The binder covers a largely helical surface of FliS, a bacterial flagellar secretion chaperone, where nonpolar side chains lie among polar and charged ones and a loop runs along the edge. The binder itself is a helical miniprotein of 79 residues.

Target sequence: MKDGYTAYQTANIDTADQGKLILIAYDVAIKHCRLALEIFADRTKAEERTKHLFKVQDAVAELMGALRLDVGDIAKNLYRLYEYMNWRLVNAGIKQKPEHVQEVLGYLTDLRGAWKDAVESIKAQKKVSMDNGQPASIAVSG

Starting binder: MTRRRLRIVLDVLFALAEMNGIEIDPDFQRELERRFDDDEPNEDIAEFAIERMRKGGPFMRELGAVLREIWDREEAEDQ

Predicted complex (target, then binder):
């Protein structure tokens, strides 16, 4: 049972599926940050702006659930960052400060980039390993 | 590379490890937090993390190579 579960986790490193779902959530959050910023100064669109900010918060909540941040101690840094971003979004709406949304957009952009880079690098490493045949333990060094 | 960018990249890599059932050594995490709190140079923090990840299991070593690749690319952009 546990050996099967461990092999499943190891063999199920299909980062394309995991990365795709995560990247989609970041793309949603980034899109709505940008939409909120585009209309931020327009006082006639305050309700529309608020709806965009809520959609950013919803996407962040999906990321927190998908990453198991609400159950694990090890991912505390990401959990605290997501909490901070949500706090900034709430304050951006109340205090009408677009720089709070700009800061959140920056974090989301960096996070998305890091996830994309990690997924693509792992995928490229697995492709090289398959082209060179079965990896041996010494192949790791070089 | 900025302090914020380095922290985010490390947090993402640790999340990837956890999602794949790999427990991160608490001493590793604590030492990283200490180095960030002590405002050590990004270069020193990145080298420490890369070296420590190279001593881990196969997936952790892959993540260390990812960190190296991201770091090297961002150094080139700084030029």
């Amino acid at each position: 049972m546990k050996d099967g579960y461990t092999a499943y986790q190891t063999a199920n490193i299909d980062t394309a599926d995991q990365g795709k779902l995560i990247l989609i959530a970041y793309d949603v959050a980034i899109k709505h940050c940008r939409l909120a910023l585009e209309i931020f100064a327009d006082r006639t669109k305050a309700e529309e702006r608020t709806k965009h900010l809520f959609k950013v918060q919803d996407a962040v909540a999906e990321l927190m659930g998908a990453l198991r941040l609400d159950v694990g101690d090890i991912a505390k840094n990401l959990y605290r960052l997501y909490e901070y971003m949500n706090w900034r979004l709430v304050n951006a709406g109340i205090k009408q400060k677009p720089e709070h949304v700009q800061e959140v957009l920056g974090y989301l952009t960096d996070l998305r980039g890091a996830w994309k880079d990690a997924v693509e690098s792992i995928k490229a490493q697995k492709k090289v390993s398959m082209d060179n045949g079965q990896p041996a333990s010494i192949a790791v060094s070089g | 590379m900025t302090r914020r960018r380095l922290r985010i990249v490390l947090d993402v890599l640790f999340a990837l490890a956890e999602m794949n059932g790999i427990e991160i050594d608490p001493d590793f995490q604590r030492e990283l937090e200490r180095r960030f709190d002590d405002d050590e140079p990004n270069e020193d923090i990145a080298e420490f993390a890369i070296e420590r990840m190279r001593k881990g299991g196969p997936f952790m070593r892959e993540l260390g190579a990812v960190l190296r690749e991201i770091w090297d690319r961002e150094e080139a952009e700084d030029q």

Nothing here is measured: the structures are models, and every effect on binding is a computed judgment of the modelled interface. Each trial makes one or two substitutions in the template, meaning the best binder so far, and is compared with it. The first template is the starting binder.

## Trial 1: Position 12

What does V12S do in the binder's first helix?

Prediction: It weakens binding greatly. Val12 packs against the target's Ala114 and Trp115, whereas the serine variant cannot be placed reliably on the target. A small polar side chain probably makes a poor substitute for branched hydrocarbon on this nonpolar patch. The template keeps valine.

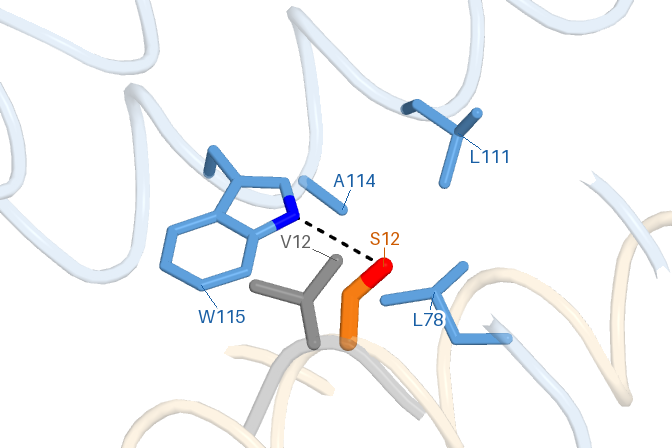
V12S near the target's Leu111, Ala114 and Trp115, with the old side chain gray, the new one orange and target residues blue. Only one of the repeated predictions is pictured each time, with dashes for its possible hydrogen bonds; only those that persist from model to model count as bonds in the text.

## Trial 2: Position 19

How does M19D fare, farther along the same helix?

Prediction: The variant is expected to be a weaker binder. Met19 reaches the target's Gln18, Ile22, Leu67 and Trp115, but with aspartate the binder's position becomes uncertain. A short, charged side chain is probably unsuited to these mostly oily surroundings. Methionine stays.

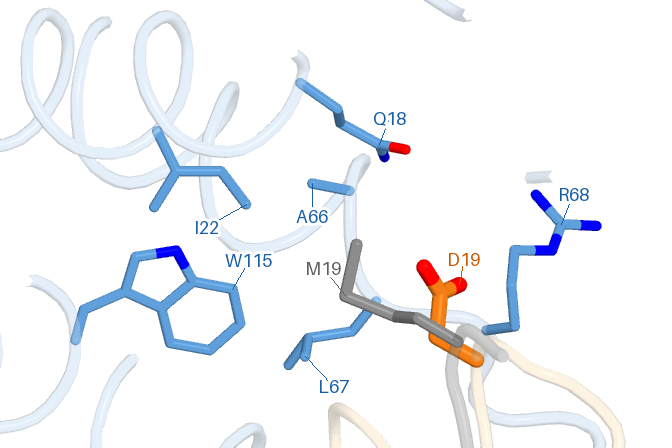
M19D among the target's Gln18, Ile22, Leu67 and Trp115.

## Trial 3: Position 29

What follows from Q29K in the second helix?

Prediction: Binding is about the same. Gln29 rests against the target's Ile74 and hydrogen bonds to its backbone, while lysine only grazes Asp73 and Ile74. That hydrogen bond appears dispensable, and the new positive charge forms no salt bridge with Asp73. The template is unchanged.

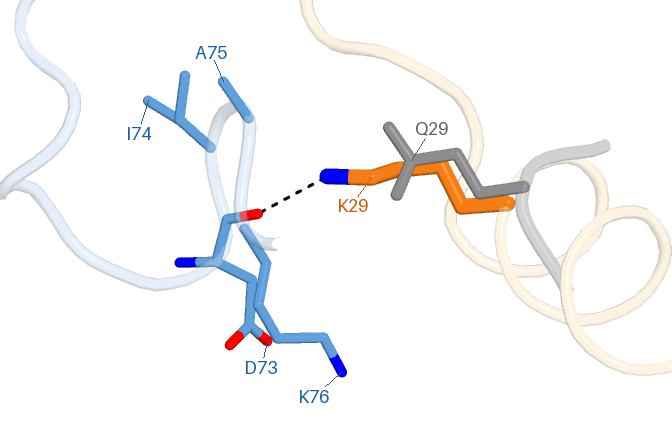
Q29K beside the target's Asp73 and Ile74.

## Trial 4: Position 63

What is the effect of L63E in the fourth helix?

Prediction: It neither strengthens nor weakens binding appreciably. Leucine and glutamate both just brush the target's Ile122, and elsewhere the binder's Leu16 gains contact with the target's Ala118. So marginal a position can apparently accommodate a charge. Leucine is retained.

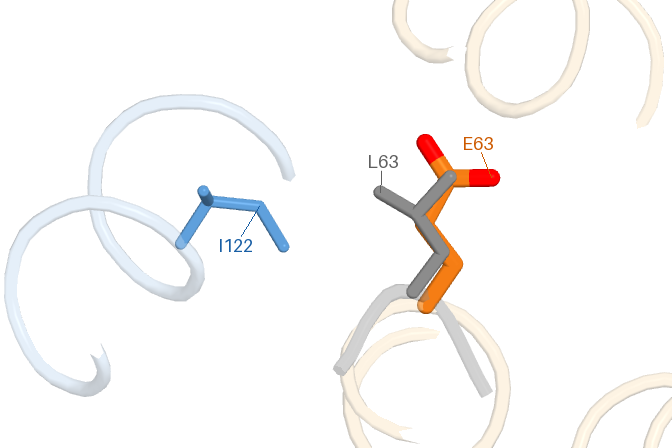
L63E next to the target's Ile122.

## Trial 5: Position 18

What happens with E18D in the first helix?

Prediction: The variant should bind about as well as the template. The binder's Glu18 lies against the target's Ile74, which the shorter aspartate scarcely reaches. The charge is preserved, and the lost packing seems to be worth little. The substitution is not kept.

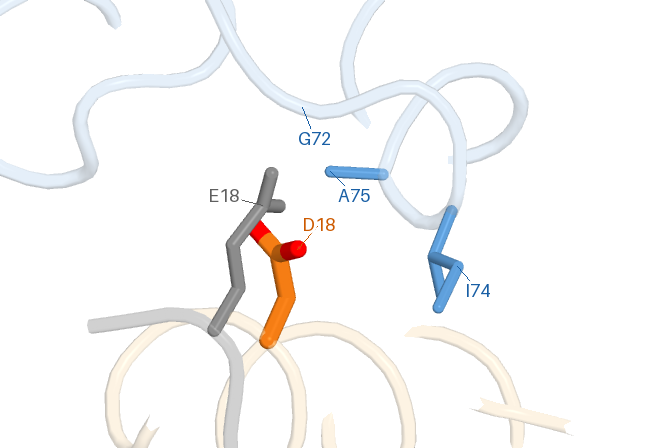
E18D near the target's Gly72 and Ile74.

## Trial 6: Positions 12 and 21

How do V12L in the first helix and G21Y in the following loop fare together?

Prediction: This is expected to be a much weaker binder. Val12 sits on the target's Ala114 and Trp115, Gly21 has no lasting target contact, and the variant finds no dependable placement. Leucine may crowd the valine site, or tyrosine may strain a loop that relies on glycine's flexibility; the trial cannot separate these possibilities. Both are dropped.

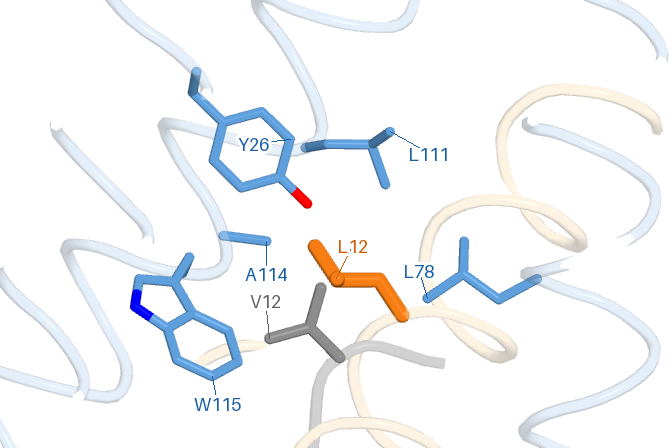
V12L near the target's Leu78, Leu111, Ala114 and Trp115.

## Trial 7: Position 62

What does E62Y do in the fourth helix?

Prediction: It weakens binding. Glu62 packs against the target's Gln125, and with tyrosine the modelled complex is too uncertain to show what replaces that contact. A rigid ring may suit this polar edge less well than a flexible acid does. Glutamate remains.

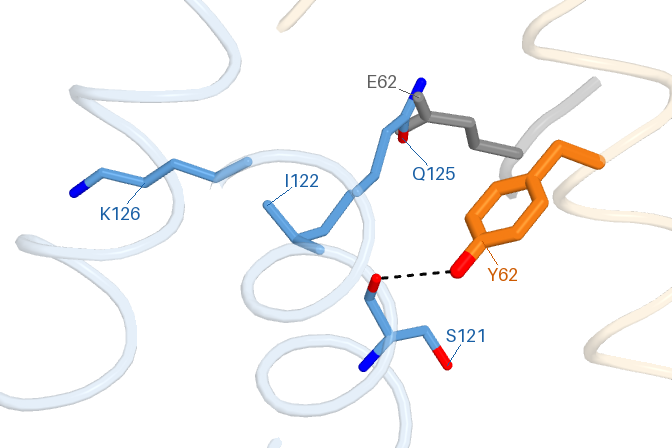
E62Y near the target's Ile122, Gln125 and Lys126.

## Trial 8: Position 20

What comes of N20L at the end of the first helix?

Prediction: A weaker binder is expected. Asn20 only skims the target's Asn12, Ile13 and Gln18, yet the leucine variant has no well-defined position. Such light contacts do not explain the loss, though asparagine may help to terminate the binder's helix or suit the partly polar neighbors. The template is unchanged.

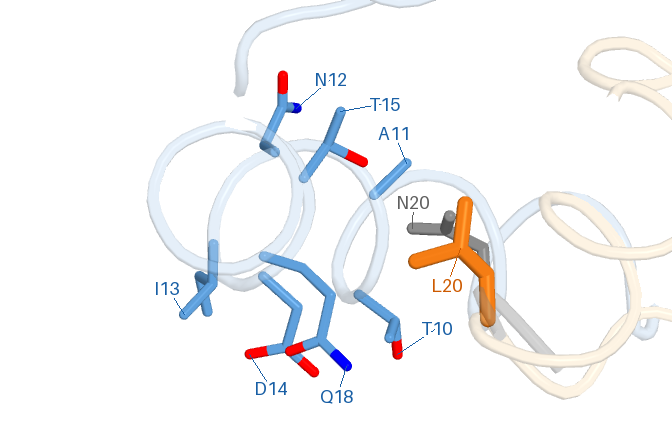
N20L near the target's Asn12, Ile13, Thr15 and Gln18.

## Trial 9: Positions 9 and 21

What is the result of V9W in the first helix with G21S in the loop?

Prediction: Binding stays roughly level. Val9 hardly meets the target's Ala114, whereas tryptophan covers Gly113, Ala114 and Asp117. Neither glycine nor serine at position 21 makes steady target contact.

The binder also shifts. Its Arg5 trades a salt bridge with the target's Asp117 for one with Asp110, and its Leu16 gains the target's Ile122. Meanwhile its Met19 leaves the target's Leu67, and its Glu69 loses a hydrogen bond to the target's Ser121. Gains and losses seem to cancel, and neither substitution is kept.

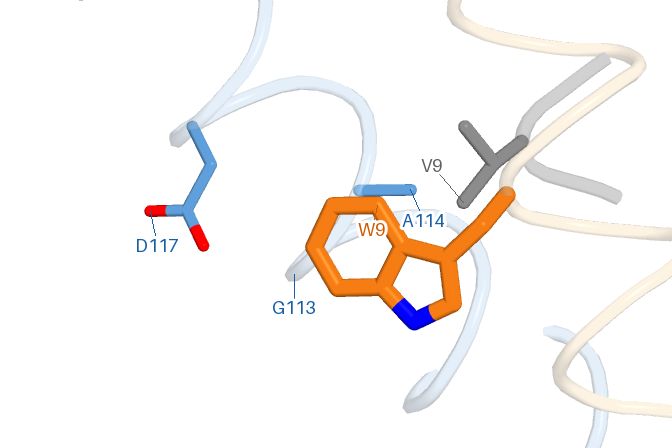
V9W beside the target's Gly113, Ala114 and Asp117.

## Trial 10: Position 8

How does I8F affect the first helix's hold on the target?

Prediction: It strengthens binding greatly. Isoleucine and phenylalanine both pack against the target's Leu81, Tyr107, Asp110 and Leu111, and the binder's Met19 now also touches the target's Arg68. Since position 8 keeps the same partners, the likely gain is in fit, with a broad aromatic ring filling this largely nonpolar pocket more completely. The I8F variant becomes the template.

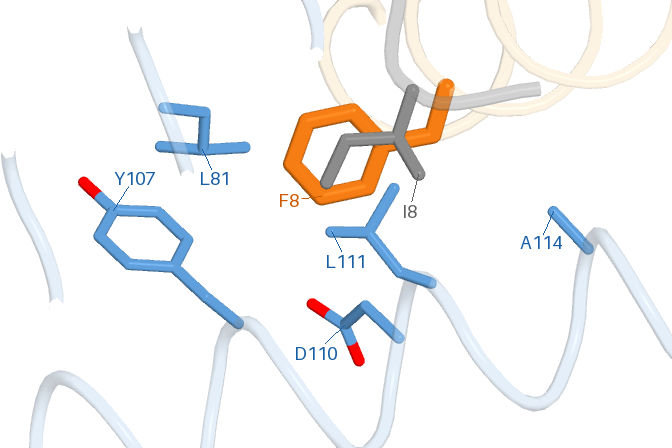
I8F among the target's Leu81, Tyr107, Asp110 and Leu111.

## Trial 11: Position 12

What does V12A do to this template?

Prediction: The variant is expected to be a far weaker binder. Valine's packing on the target's Ala114 and Trp115 gives way to an uncertain complex. Alanine is nonpolar, so serine's hydroxyl is unlikely to be the whole explanation for trial 1: the site seems to need valine's bulk. Val12 stays.

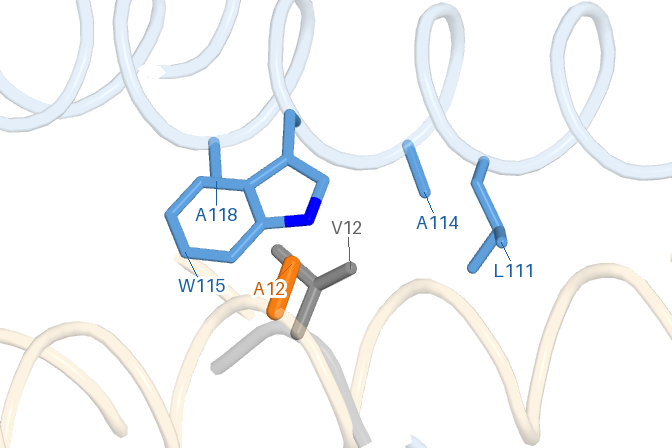
V12A near the target's Leu111, Ala114, Trp115 and Ala118.

## Trial 12: Positions 16 and 23

What happens when L16F in the first helix accompanies E23D in the loop?

Prediction: The pair weakens binding sharply. In the template, Leu16 rests on the target's Trp115 and Glu23 on its Val71; the variant cannot be positioned with confidence. Phenylalanine may be too bulky beside Trp115, or aspartate may alter the loop and its reach. Neither is tested alone, and neither is kept.

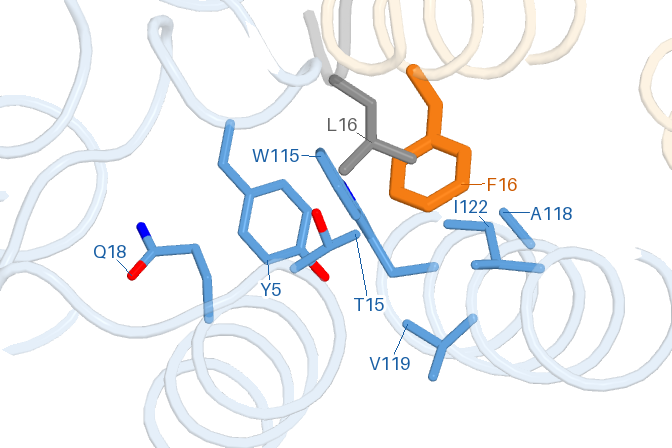
L16F near the target's Gln18, Trp115, Ala118 and Ile122.

## Trial 13: Positions 8 and 58

How does the binder fare with F8L in the first helix and P58A in the fourth?

Prediction: It is expected to be a weaker binder. Leu8 retains the target's Tyr107, Asp110 and Leu111 but misses Leu81, which phenylalanine reaches. Position 58 has no steady target contact before or after. The binder's Glu33 also loses a hydrogen bond to the target's Asn77, and its Leu63 slips off the target's Ile122. An underfilled pocket is a plausible cause, although removing proline could contribute. The template stands.

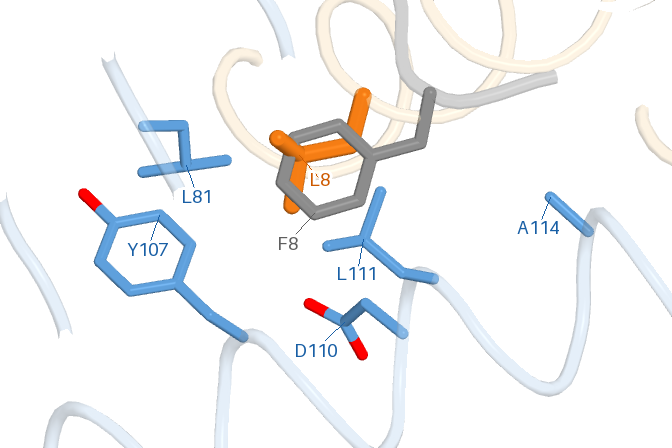
F8L among the target's Leu81, Tyr107, Asp110 and Leu111.

## Trial 14: Positions 13 and 23

What follows from L13M in the first helix together with E23D in the loop?

Prediction: Binding is much weaker. Leu13 has only a glancing contact with the target's Ala118, and Glu23 lies against its Val71; the variant has no trustworthy placement. E23D is shared with trial 12, which makes it a suspect, but its partner substitution could be responsible each time. Both are discarded.

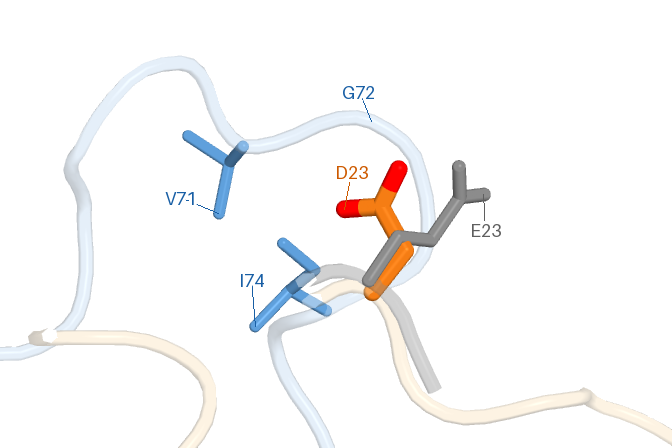
E23D near the target's Val71, Gly72 and Ile74.

## Trial 15: Positions 8 and 15

What do F8Y and A15L do together in the first helix?

Prediction: They weaken binding substantially. Tyr8 keeps the target's Leu81, Asp110 and Leu111 but loses Tyr107. Ala15 packs on the target's Trp115, and leucine adds contacts with the target's Leu67 and the binder's own Tyr8.

Elsewhere, the binder's Arg4 and Asp11 lose hydrogen bonds to the target's Gly106 backbone and Asn77, respectively. Its Glu18 leaves the target's Gly72, while its Glu69 gains packing on the target's Ser121. A hydroxyl in the nonpolar pocket, extra bulk at position 15, or both may unseat the helix. Neither is carried forward.

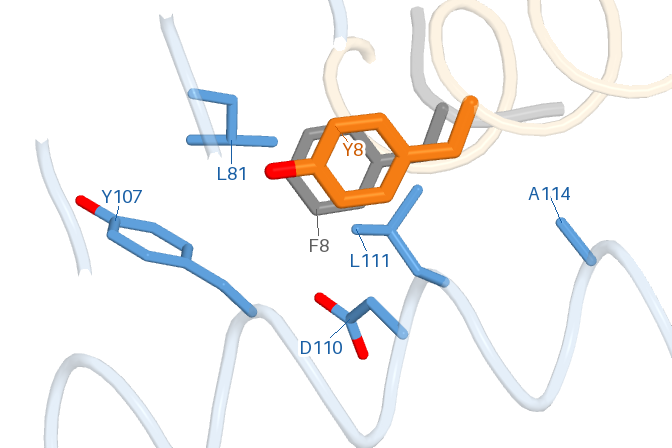
F8Y near the target's Leu81, Tyr107, Asp110 and Leu111.

## Trial 16: Positions 66 and 73

What is the effect of V66Y with R73M in the fourth helix?

Prediction: A far weaker binder is expected. Val66 nestles against the target's Ala118, Ser121 and Ile122, and Arg73 forms a salt bridge with its Asp117. The variant's position is unresolved. Tyrosine may not fit, and methionine cannot pair with an acid, but their shares of the loss are unknown. The template is unchanged.

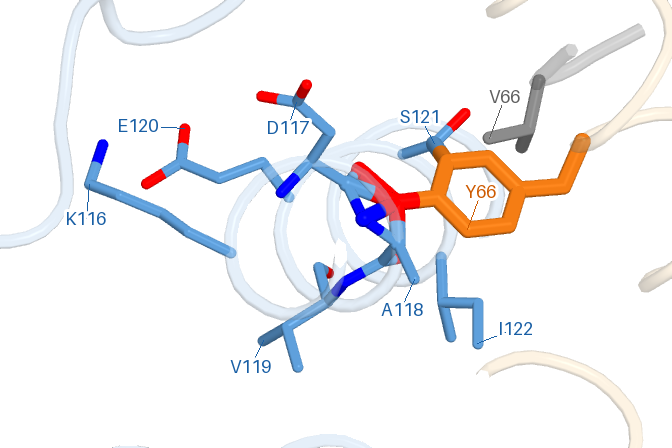
V66Y near the target's Asp117, Ala118, Ser121 and Ile122.

## Trial 17: Positions 11 and 69

How do D11M in the first helix and E69D in the fourth fare?

Prediction: Together they strengthen binding. Asp11 hydrogen bonds to the target's Asn77 and touches its Leu78; methionine gives up the bond but keeps the packing. Asp69 preserves glutamate's hydrogen bond to the target's Ser121. The binder's Met19, Ile24 and Glu33 lose contacts with the target's Arg68, Ile74 and Asn77, respectively.

The contacts alone do not explain the gain. Replacing a charge beside Leu78 with a nonpolar side chain may help, though neither substitution can be credited separately. Both enter the template.

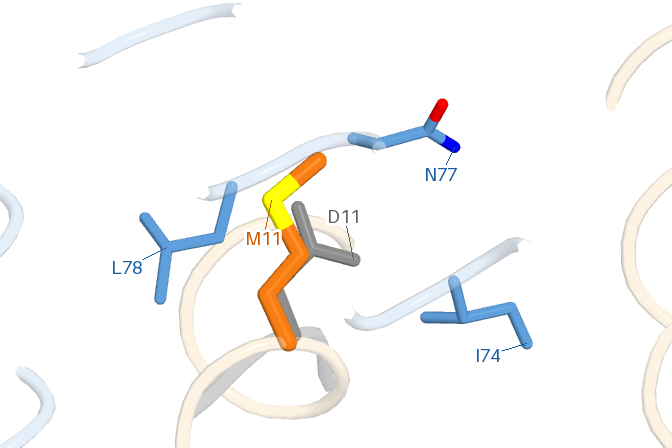
D11M beside the target's Ile74, Asn77 and Leu78.

## Trial 18: Position 18

What does E18G do in the first helix?

Prediction: The variant is expected to be a stronger binder. The binder's Glu18 now lies against the target's Val71, whereas glycine only grazes Arg68 and Val71. Less contact is no obvious advantage, but removing the acidic side chain may relieve crowding or the cost of shielding a charge from water. That would fit trial 5, where aspartate keeps the charge and brings no gain. E18G joins the template.

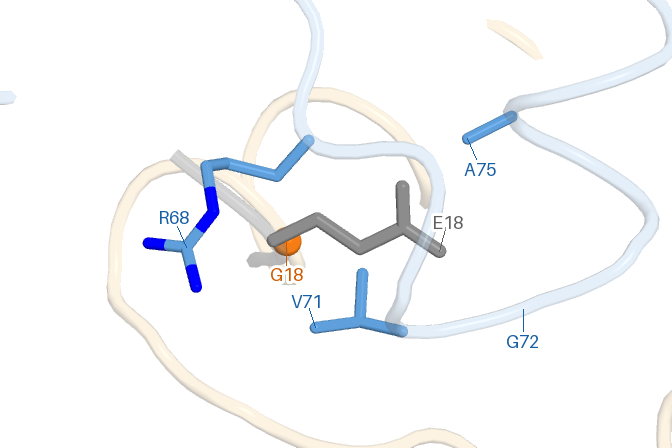
E18G near the target's Arg68, Val71 and Gly72.

## Trial 19: Position 14

What happens with F14E in the first helix?

Prediction: Binding is essentially unchanged. Phe14 packs on the target's Ile74, which glutamate only brushes. The binder's Asn20 gains a hydrogen bond to the target's Gln18, and its Ile24 regains the target's Ile74, perhaps offsetting the lost ring. The template keeps phenylalanine.

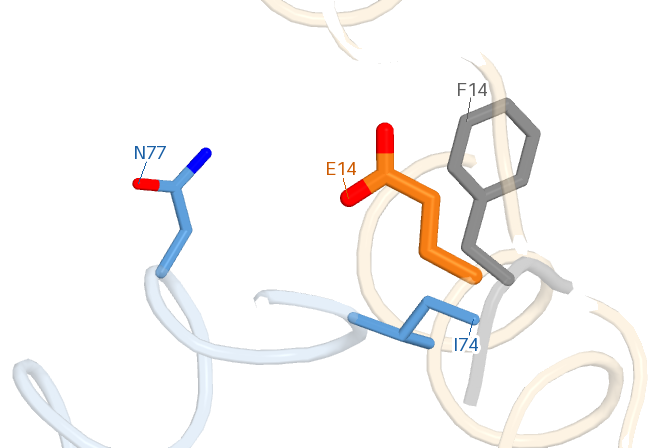
F14E beside the target's Ile74 and Asn77.

## What the target asks of a binder

The best design is the template from trial 18, carrying I8F, D11M, E18G and E69D. It is expected to be a much stronger binder than the starting design, and its interface is modelled with confidence.

Final binder: MTRRRLRFVLMVLFALAGMNGIEIDPDFQRELERRFDDDEPNEDIAEFAIERMRKGGPFMRELGAVLRDIWDREEAEDQ

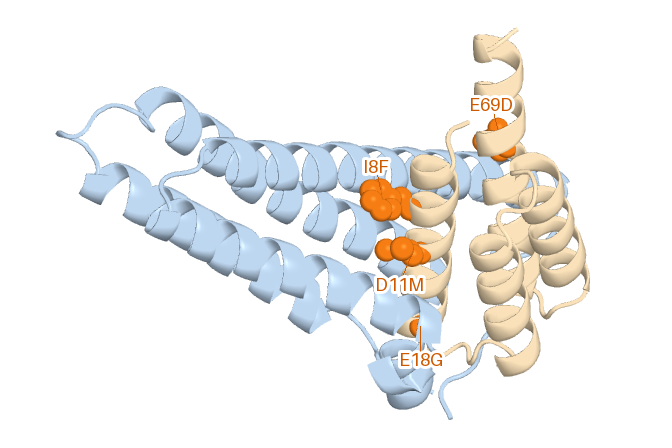
The final complex, with the target pale blue, the binder pale orange and side chains that differ from the start shown as orange spheres.

The predictions favor a closely fitted nonpolar face on the binder's first helix. Position 8 does best with phenylalanine, against the target's Leu81, Tyr107 and Leu111. Position 12 favors valine against the target's Ala114 and Trp115, and position 19 favors a long nonpolar side chain reaching the target's Ile22, Leu67 and Trp115. The binder's Ala15 and Leu16 also cover that tryptophan, while its Val66 meets the target's Ala118, Ser121 and Ile122. Glycine is preferred at position 18, and Met11 with Asp69 is favored as a pair.

Polar contacts border this core. In the final model, the binder's Arg4 and Arg5 form salt bridges with the target's Asp110 and Asp117, and its Asn20, Glu33 and Asp69 hydrogen bond to the target's Thr15, Asn77 and Ser121, respectively. Binder positions 14, 29 and 63 appear tolerant.

The predictions argue against shrinking the binder's Val12, putting an acid at position 19, or replacing Asn20 with leucine or Glu62 with tyrosine. They also suggest caution with larger side chains at 12, 15, 16 and 66, leucine or tyrosine at 8, aspartate at 23 and the loss of Arg73, although these are seen only in paired substitutions.